# Fitting a nanobody to an oxidized purine nucleoside triphosphate hydrolase

How can a binder grip a surface that mixes oily side chains with charged ones? Nonpolar groups gain from being covered, while charged and polar groups need new partners when they lose their water. That is the problem at this site on an oxidized purine nucleoside triphosphate hydrolase from the Kickxellaceae.

Target sequence: MAPLYTIIFPFEGDKDVSRVLLGLKKRGMGDGLWNGFGGKVEAGETIAACAHRELEEECGLQASRLEYVGVLYIASSSGIEYTIFVYTARGLTGELCESDEMRPQWFGVDELPYELTHTEAKLWWPTMLSGATFTARFVFDSDDLVEHCIEHASQSQLEQLQLKIVEDHNSRQTIS

Starting nanobody: EVQLVESGGGLVQAGGSLRLSCVASGISISGLALAWYRQPPGNERDWVATIANSGEYYADSVKGRFTVSRDNAKNTLYLQMNSLEPEDTATYYCWDYLRKIWGQGTLVTVSS

In silico complex, binder last:
């Protein structure tokens, strides 16, 4: 079963998102690109706990309002390669700081640096910024995006989907 | 055919300066997001600097010492490297984010 990840986007603006906090990745896969904060879900960790932990580790912030808003499937011809649970964060506390992984910076929502993001970001970030709850599937052939689909999902559908994905992931220890 | 060709590498003493060039052919660099990476001997490529419409960005290890720039009329990306240290020894590559194209590289050796 594919690895599970979280990604968290801190927002300013309660009614309308005015700014988004992004991190410039300083090393590893995607270095030199802007993204939300996140990482791999660890054994024994809930998805929400992972999101809180990664936000603090990568930029020093805690959020009183961490909302689960979407699921991304990153796929190839062989099937799903990763699954990413998407969170937005408000009610931010702590001191914003640069980590070894990320250099954080606020961007106005009309000034997002799409030229320095992963290819699919411009396809799904507007949906997230609109306040929608969604699922998305992105199919790559090597590094080329060849198919995508983004669909509305209710919060209830997202919760059921997360439970199913986590259960399937935890049971994948069979040897074939 | 699209090509990126780096030049300007060489041997320099610690504390010295070099300016690297990356000349593009087959495309215009105007408006592109472009980067410099380096590969120290026996190691993986590391991100060094990026230039894009949104600004210029630097790895922590080079910030304040290196400057990325471009000259659209000459279709050339530059990396000005000042206060060089032996740890800056590497093959330097330019990178086009859109087309995912590397140049051939230019070797910089910083002697103590």
């Amino acid at each position: 079963m594919a690895p599970l990840y979280t990604i968290i986007f801190p927002f300013e603006g309660d009614k309308d998102v005015s700014r988004v906090l992004l991190g410039l990745k300083k090393r590893g896969m995607g270095d030199g690109l802007w993204n939300g904060f996140g990482g791999k879900v660890e054994a024994g960790e809930t998805i929400a706990a992972c999101a809180h932990r990664e936000l603090e580790e990568e930029c020093g912030l805690q959020a009183s309002r961490l909302e689960y808003v979407g699921v991304l499937y990153i796929a190839s011809s062989s099937g799903i390669e990763y699954t990413i649970f998407v969170y937005t964060a408000r009610g931010l506390t702590g001191e914003l700081c640069e980590s070894d992984e990320m250099r954080p910076q606020w961007f106005g929502v009309d000034e997002l640096p799409y030229e320095l993001t992963h290819t699919e970001a411009k396809l799904w970030w507007p949906t997230m910024l609109s306040g929608a709850t969604f699922t998305a599937r992105f199919v790559f052939d090597s590094d080329d995006l060849v198919e995508h689909c983004i669909e509305h999902a209710s919060q209830s559908q997202l919760e059921q989907l997360q439970l199913k994905i986590v259960e399937d992931h935890n049971s994948r220890q069979t040897i074939s | 055919e699209v090509q990126l060709v780096e030049s300007g590498g060489g041997l320099v003493q610690a504390g010295g300066s070099l300016r690297l060039s990356c000349v593009a052919s087959g495309i215009s660099i105007s408006g592109l997001a472009l980067a410099w990476y380096r590969q120290p001997p026996g190691n993986e490529r590391d991100w060094v600097a990026t230039i894009a419409n949104s600004g210029e960005y630097y790895a922590d290890s080079v910030k304040g010492r290196f400057t990325v720039s471009r000259d659209n009329a000459k279709n050339t990306l530059y990396l000005q490297m000042n206060s060089l240290e032996p740890e800056d020894t590497a093959t330097y590559y330019c990178w086009d984010y859109l087309r995912k194209i590397w140049g051939q590289g230019t070797l910089v050796t910083v002697s103590s």

All structures and outcomes here come from computation, not experiment. Residues are numbered sequentially along each chain, without an antibody numbering scheme. Every swap is made in the nanobody, on the running best, and most fall in its binding loops, CDR1 to CDR3. The first running best is the starting design, which has no reliable predicted placement on the target.

## 1. Positions 31 and 97

After G to L at position 31 and Y to T at position 97, does predicted binding go down? Yes, it goes down. CDR1 trades a flexible glycine for a greasy side chain, and CDR3 loses an aromatic ring. Neither version docks convincingly, so no contacts explain the drop.

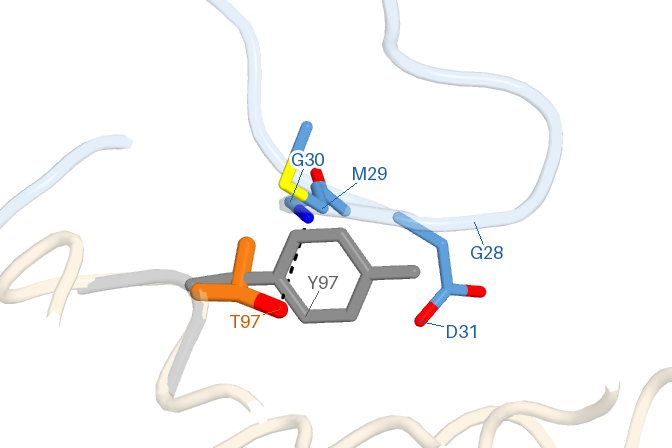
Y to T at position 97 near target M29, G30 and D31, with the old binder laid onto the new pose, the old side chain gray, the new one orange and target residues blue. Only one of the repeated predictions is pictured each time, with dashes for its possible hydrogen bonds; only those that persist from model to model count as bonds in the text.

## 2. Positions 54, 57 and 97

Do S to I at position 54, Y to G at position 57 and Y to F at position 97 reduce predicted binding? Yes, they reduce it. Each swap removes a hydroxyl group, and CDR2 also loses a ring. The placement stays uncertain, and the three effects cannot be separated.

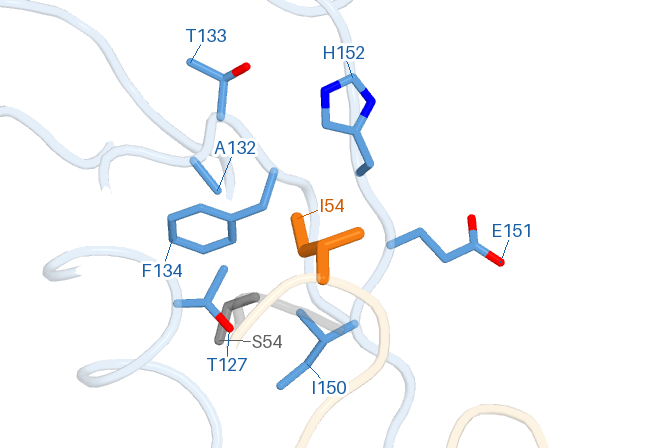
S to I at position 54 near target F134, I150 and H152, with the old binder laid onto the new pose.

## 3. Position 57

Would the nanobody be expected to bind better or worse after Y to L at position 57? Worse, apparently. Leucine keeps this CDR2 position hydrophobic but lacks tyrosine's flat face and hydroxyl. Either could matter, though there is no dependable pose to check.

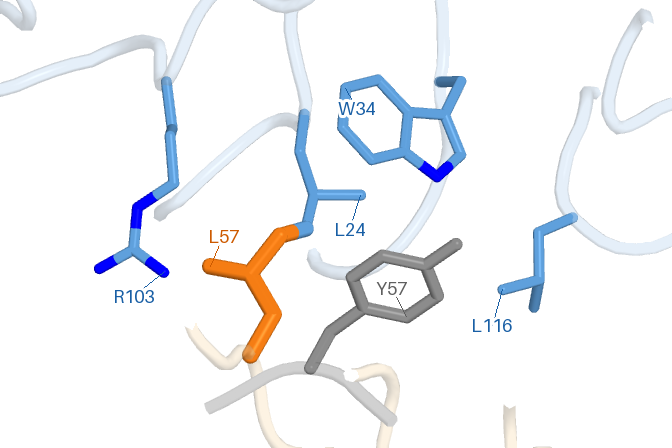
Y to L at position 57, with target L24, W34, R103 and L116.

## 4. Positions 53 and 54

Suppose N to H at position 53 and S to G at position 54 go in. Is that a predicted upgrade? No, a downgrade. CDR2 gains an imidazole ring beside a more flexible backbone, but the model still cannot settle where the nanobody sits.

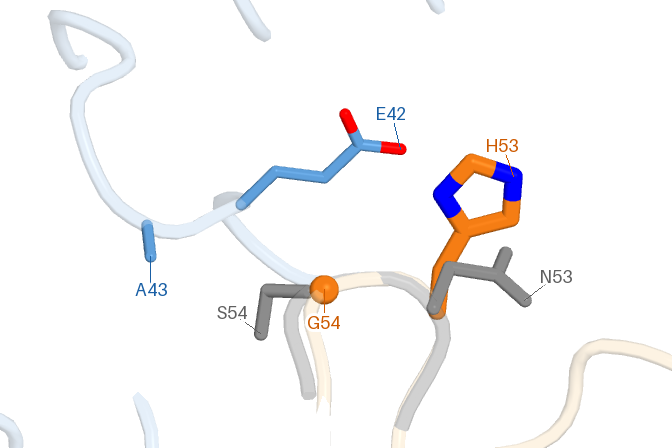
N to H at position 53 and S to G at position 54 near target E42 and A43, with the old binder laid onto the new pose.

## 5. Positions 50 and 57

After T to A at position 50 and Y to D at position 57, does modelled binding fall? Yes, it falls. Both CDR2 side chains shrink, and one becomes negative. With no trustworthy interface to explain the result, the start remains the running best.

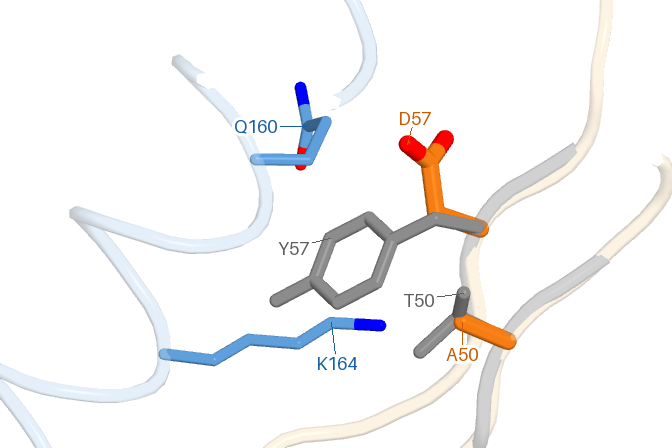
T to A at position 50 and Y to D at position 57 near target Q160 and K164, with the old binder laid onto the new pose.

## 6. Positions 30, 32 and 98

Do S to E at position 30, L to A at position 32 and L to G at position 98 reduce predicted binding? No, they increase it greatly. A well-defined pose appears, and this design becomes the running best.

Yet none of the new residues keeps a stable contact with the target. Removing bulky leucines from CDR1 and CDR3 may clear an obstruction or let the loops reshape, but that is an inference, and no single swap can take the credit.

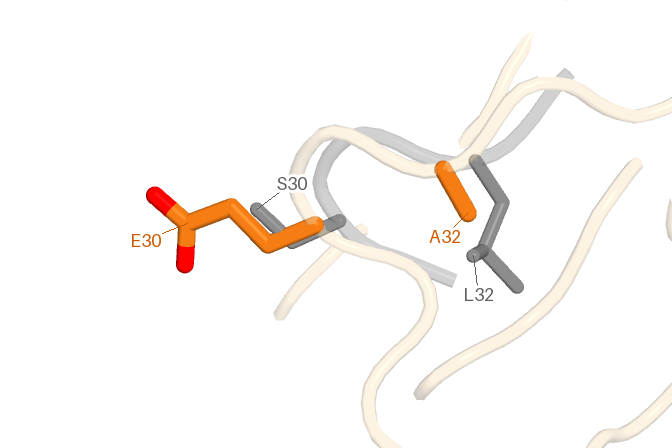
S to E at position 30 and L to A at position 32, with no target residue close enough to draw.

## 7. Position 57

Is binding predicted to be better or worse after Y to I at position 57? Far worse. The nanobody's Y57 rests against target L24, W34 and L116, while isoleucine reaches only L24. Nanobody A52 also loses its contact with target L116.

This lone swap suggests that being hydrophobic is not enough. The patch seems to need a broad ring to span it, so tyrosine stays.

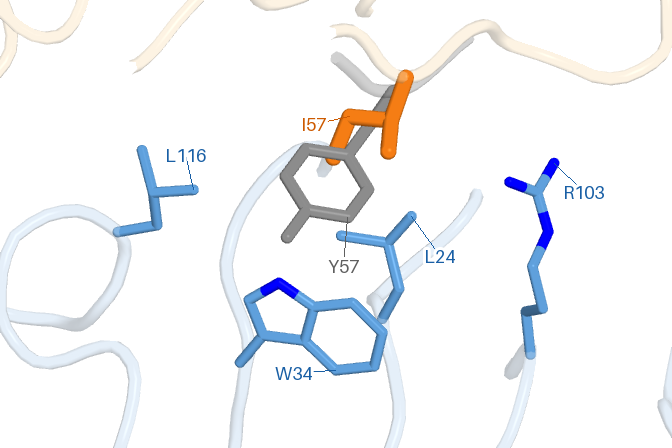
Y to I at position 57, with target L24, W34, R103 and L116.

## 8. Positions 50 and 97

Suppose we try T to S at position 50 and Y to R at position 97. Would predicted binding get an upgrade? Yes, an upgrade, and both swaps join the running best.

In CDR3, Y97 lies against target L33 and L116 and hydrogen-bonds to the backbone of target G32. Arginine instead hydrogen-bonds to target T119 and the backbone of T117, a job that suits its long reach and donor-rich tip. In CDR2, the smaller S50 keeps threonine's contact with target L116, which nanobody A33 now meets too. The gain could come from either swap or both.

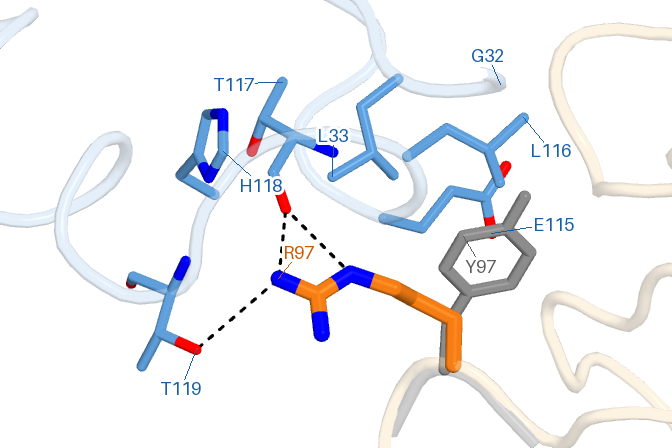
Y to R at position 97, with target G32, L33, L116, T117 and T119.

## 9. Positions 57, 97 and 100

After Y to G at position 57, R to L at position 97 and K to Y at position 100, does computed binding go down? Yes, steeply, and the pose is no longer reliable.

Glycine has no side chain to cover the hydrophobic patch, and leucine's cannot replace arginine's hydrogen bonds. The swaps also remove K100 in CDR3, which bonds to target T119 and the backbone of D143. Any of these losses could contribute.

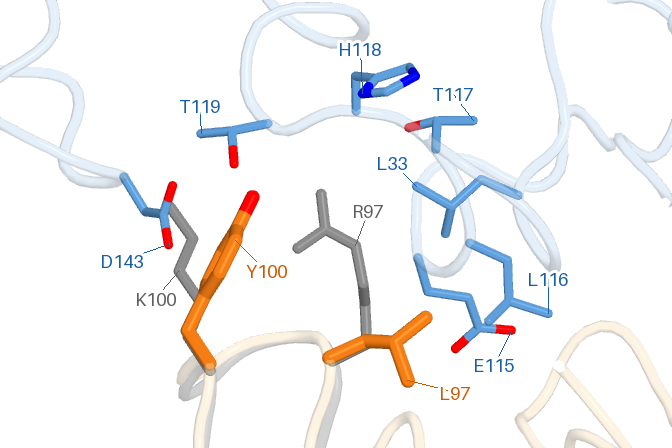
R to L at position 97 and K to Y at position 100 near target T117, T119 and D143, with the variant laid onto the earlier pose.

## 10. Positions 31, 52 and 53

Do G to Y at position 31, A to H at position 52 and N to R at position 53 weaken predicted binding? Yes, severely, leaving no credible placement.

In the running best, G31 only grazes target E115, A52 nestles against target E115 and L116, and the backbone of N53 hydrogen-bonds to E115. All three replacements are larger, so crowding is a plausible cause, even with a positive arginine offered near a glutamate.

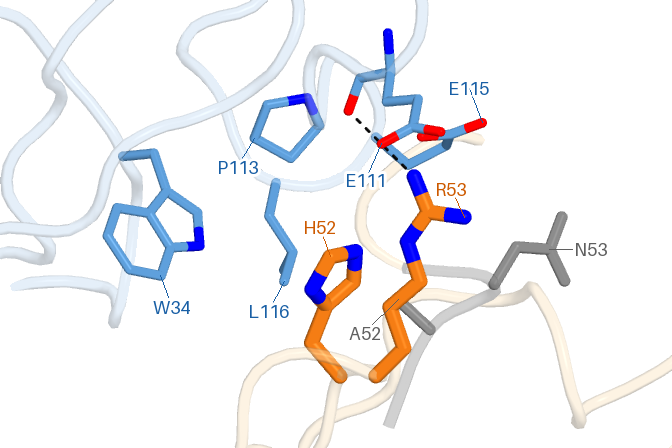
A to H at position 52 and N to R at position 53, with target P113, E115 and L116.

## 11. Positions 58 and 100

Should we expect better or worse binding after Y to M at position 58 and K to R at position 100? Neither, it should be similar, and the running best is unchanged.

Position 58 in CDR2 bonds to target R103 through its backbone, which methionine does too. At position 100, arginine trades lysine's hydrogen bonds to target T119 and D143 for packing and a salt bridge with target D144, perhaps an even exchange.

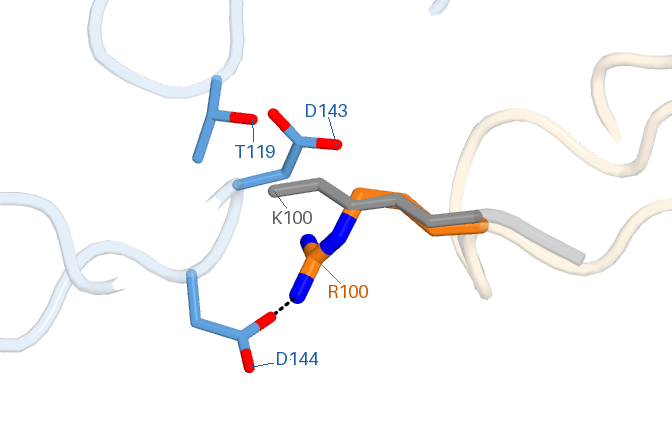
K to R at position 100, with target T119, D143 and D144.

## 12. Positions 52, 57 and 59

Suppose A to W at position 52, Y to R at position 57 and A to R at position 59 go in together. Is that an upgrade for predicted binding? No, a large downgrade, with no convincing pose left.

Tryptophan may not fit where alanine meets target E115 and L116. Arginine at 57 brings charge to the hydrophobic patch, and arginine at 59 may repel target R103, which A59 just brushes. These possible causes cannot be told apart.

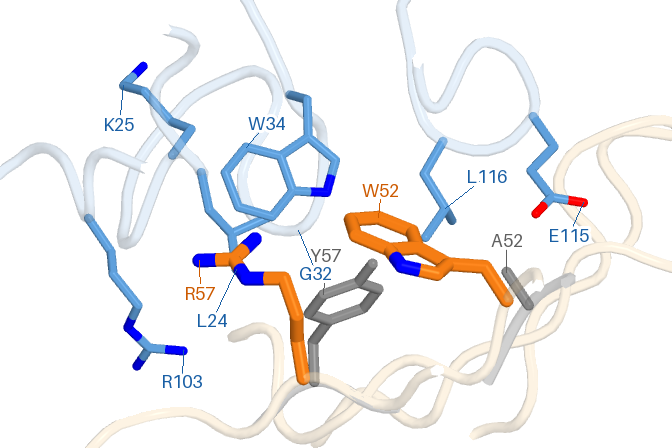
A to W at position 52 and Y to R at position 57 near target L24, W34, E115 and L116, with the variant laid onto the earlier pose.

## 13. Positions 57, 58 and 100

After Y to S at position 57, Y to E at position 58 and K to R at position 100, does predicted binding drop? Yes, it drops.

Nanobody E58 keeps the backbone bond to target R103, and R100 again pairs with target D144, as in design 11. Serine at 57, however, only skims target L24 and R103 and leaves W34 and L116. The missing ring is the likeliest cause, though glutamate may contribute.

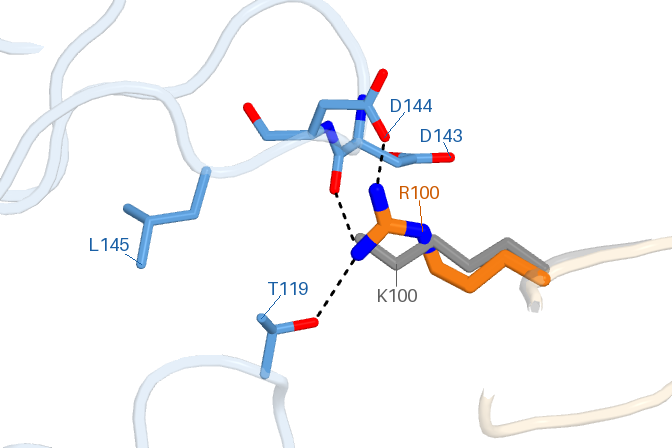
K to R at position 100, with target T119, D143, D144 and L145.

## 14. Positions 54 and 97

Do S to L at position 54 and R to E at position 97 reduce modelled binding? Yes, sharply, and the placement becomes uncertain.

Glutamate reverses the charge at 97 and cannot donate hydrogen bonds as arginine does to target T117 and T119. Leucine might also disturb the backbone bond from nanobody S54 to target E115.

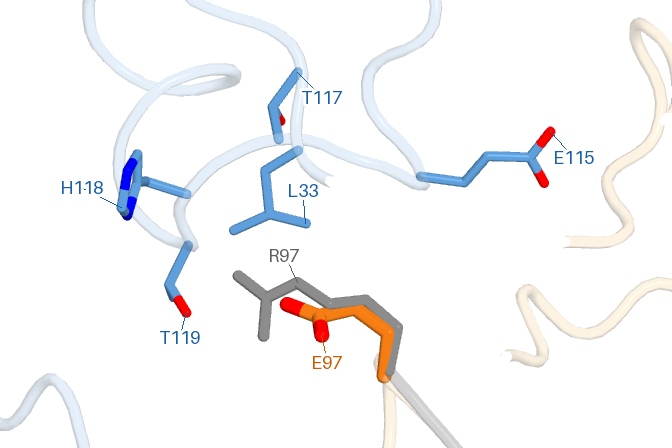
R to E at position 97 near target E115, T117 and T119, with the variant laid onto the earlier pose.

## 15. Position 56

Would the nanobody be predicted to bind better or worse after E to I at position 56? Better, so the swap is kept.

Neither side chain at this CDR2 position touches the target consistently. Elsewhere, nanobody S54 gains packing against target P113, and K100 adds a salt bridge with target D144. The effect looks indirect, perhaps through loop shape or the loss of a negative charge facing a largely acidic site.

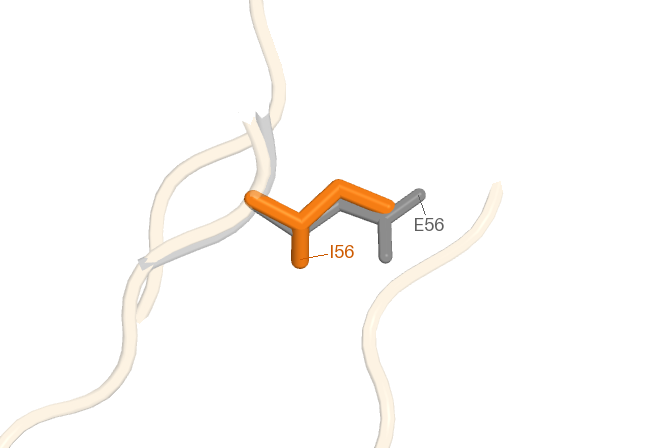
E to I at position 56, with no target residue close enough to draw.

## What this target wants

Design 15 is the best overall, with a confidently modelled interface and far better predicted binding than the start. It carries E30, A32, S50, I56, R97 and G98.

Final nanobody: EVQLVESGGGLVQAGGSLRLSCVASGISIEGAALAWYRQPPGNERDWVASIANSGIYYADSVKGRFTVSRDNAKNTLYLQMNSLEPEDTATYYCWDRGRKIWGQGTLVTVSS

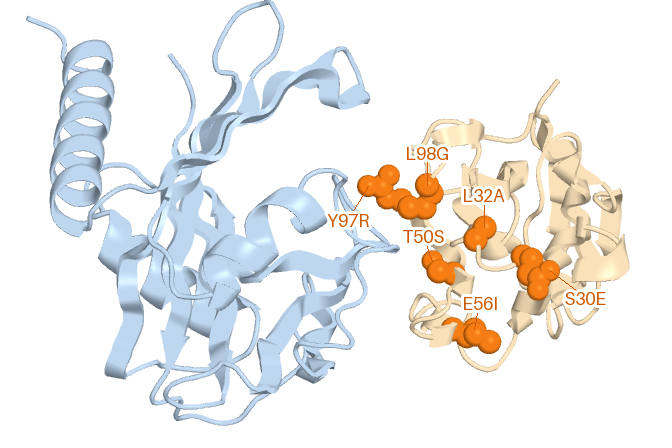
The final complex, with the target pale blue, the nanobody pale orange and side chains that differ from the start as orange spheres.

The predictions favor tyrosine at nanobody position 57, spanning target L24, W34 and L116. Small residues at 33, 50 and 52 fit around target L116, while the backbone at 53 and 54 holds target E115. In CDR3, they favor long, positive hydrogen-bond donors: arginine at 97 for target T117 and T119, and lysine or arginine at 100 near target D144. Position 58 bonds through its backbone and appears more tolerant.

The nanobody framework also contributes, though no design tests it. Its Y37 and W47 bond to target D31, W47 also lies against target L24, and D60 forms salt bridges with target K26 and R103.

Away from direct contact, the predictions favor isoleucine at 56 and the combination of E30, A32 and G98. They argue against replacing Y57 and, less certainly because those swaps come in groups, against bulk at 52 or a leucine or glutamate at 97.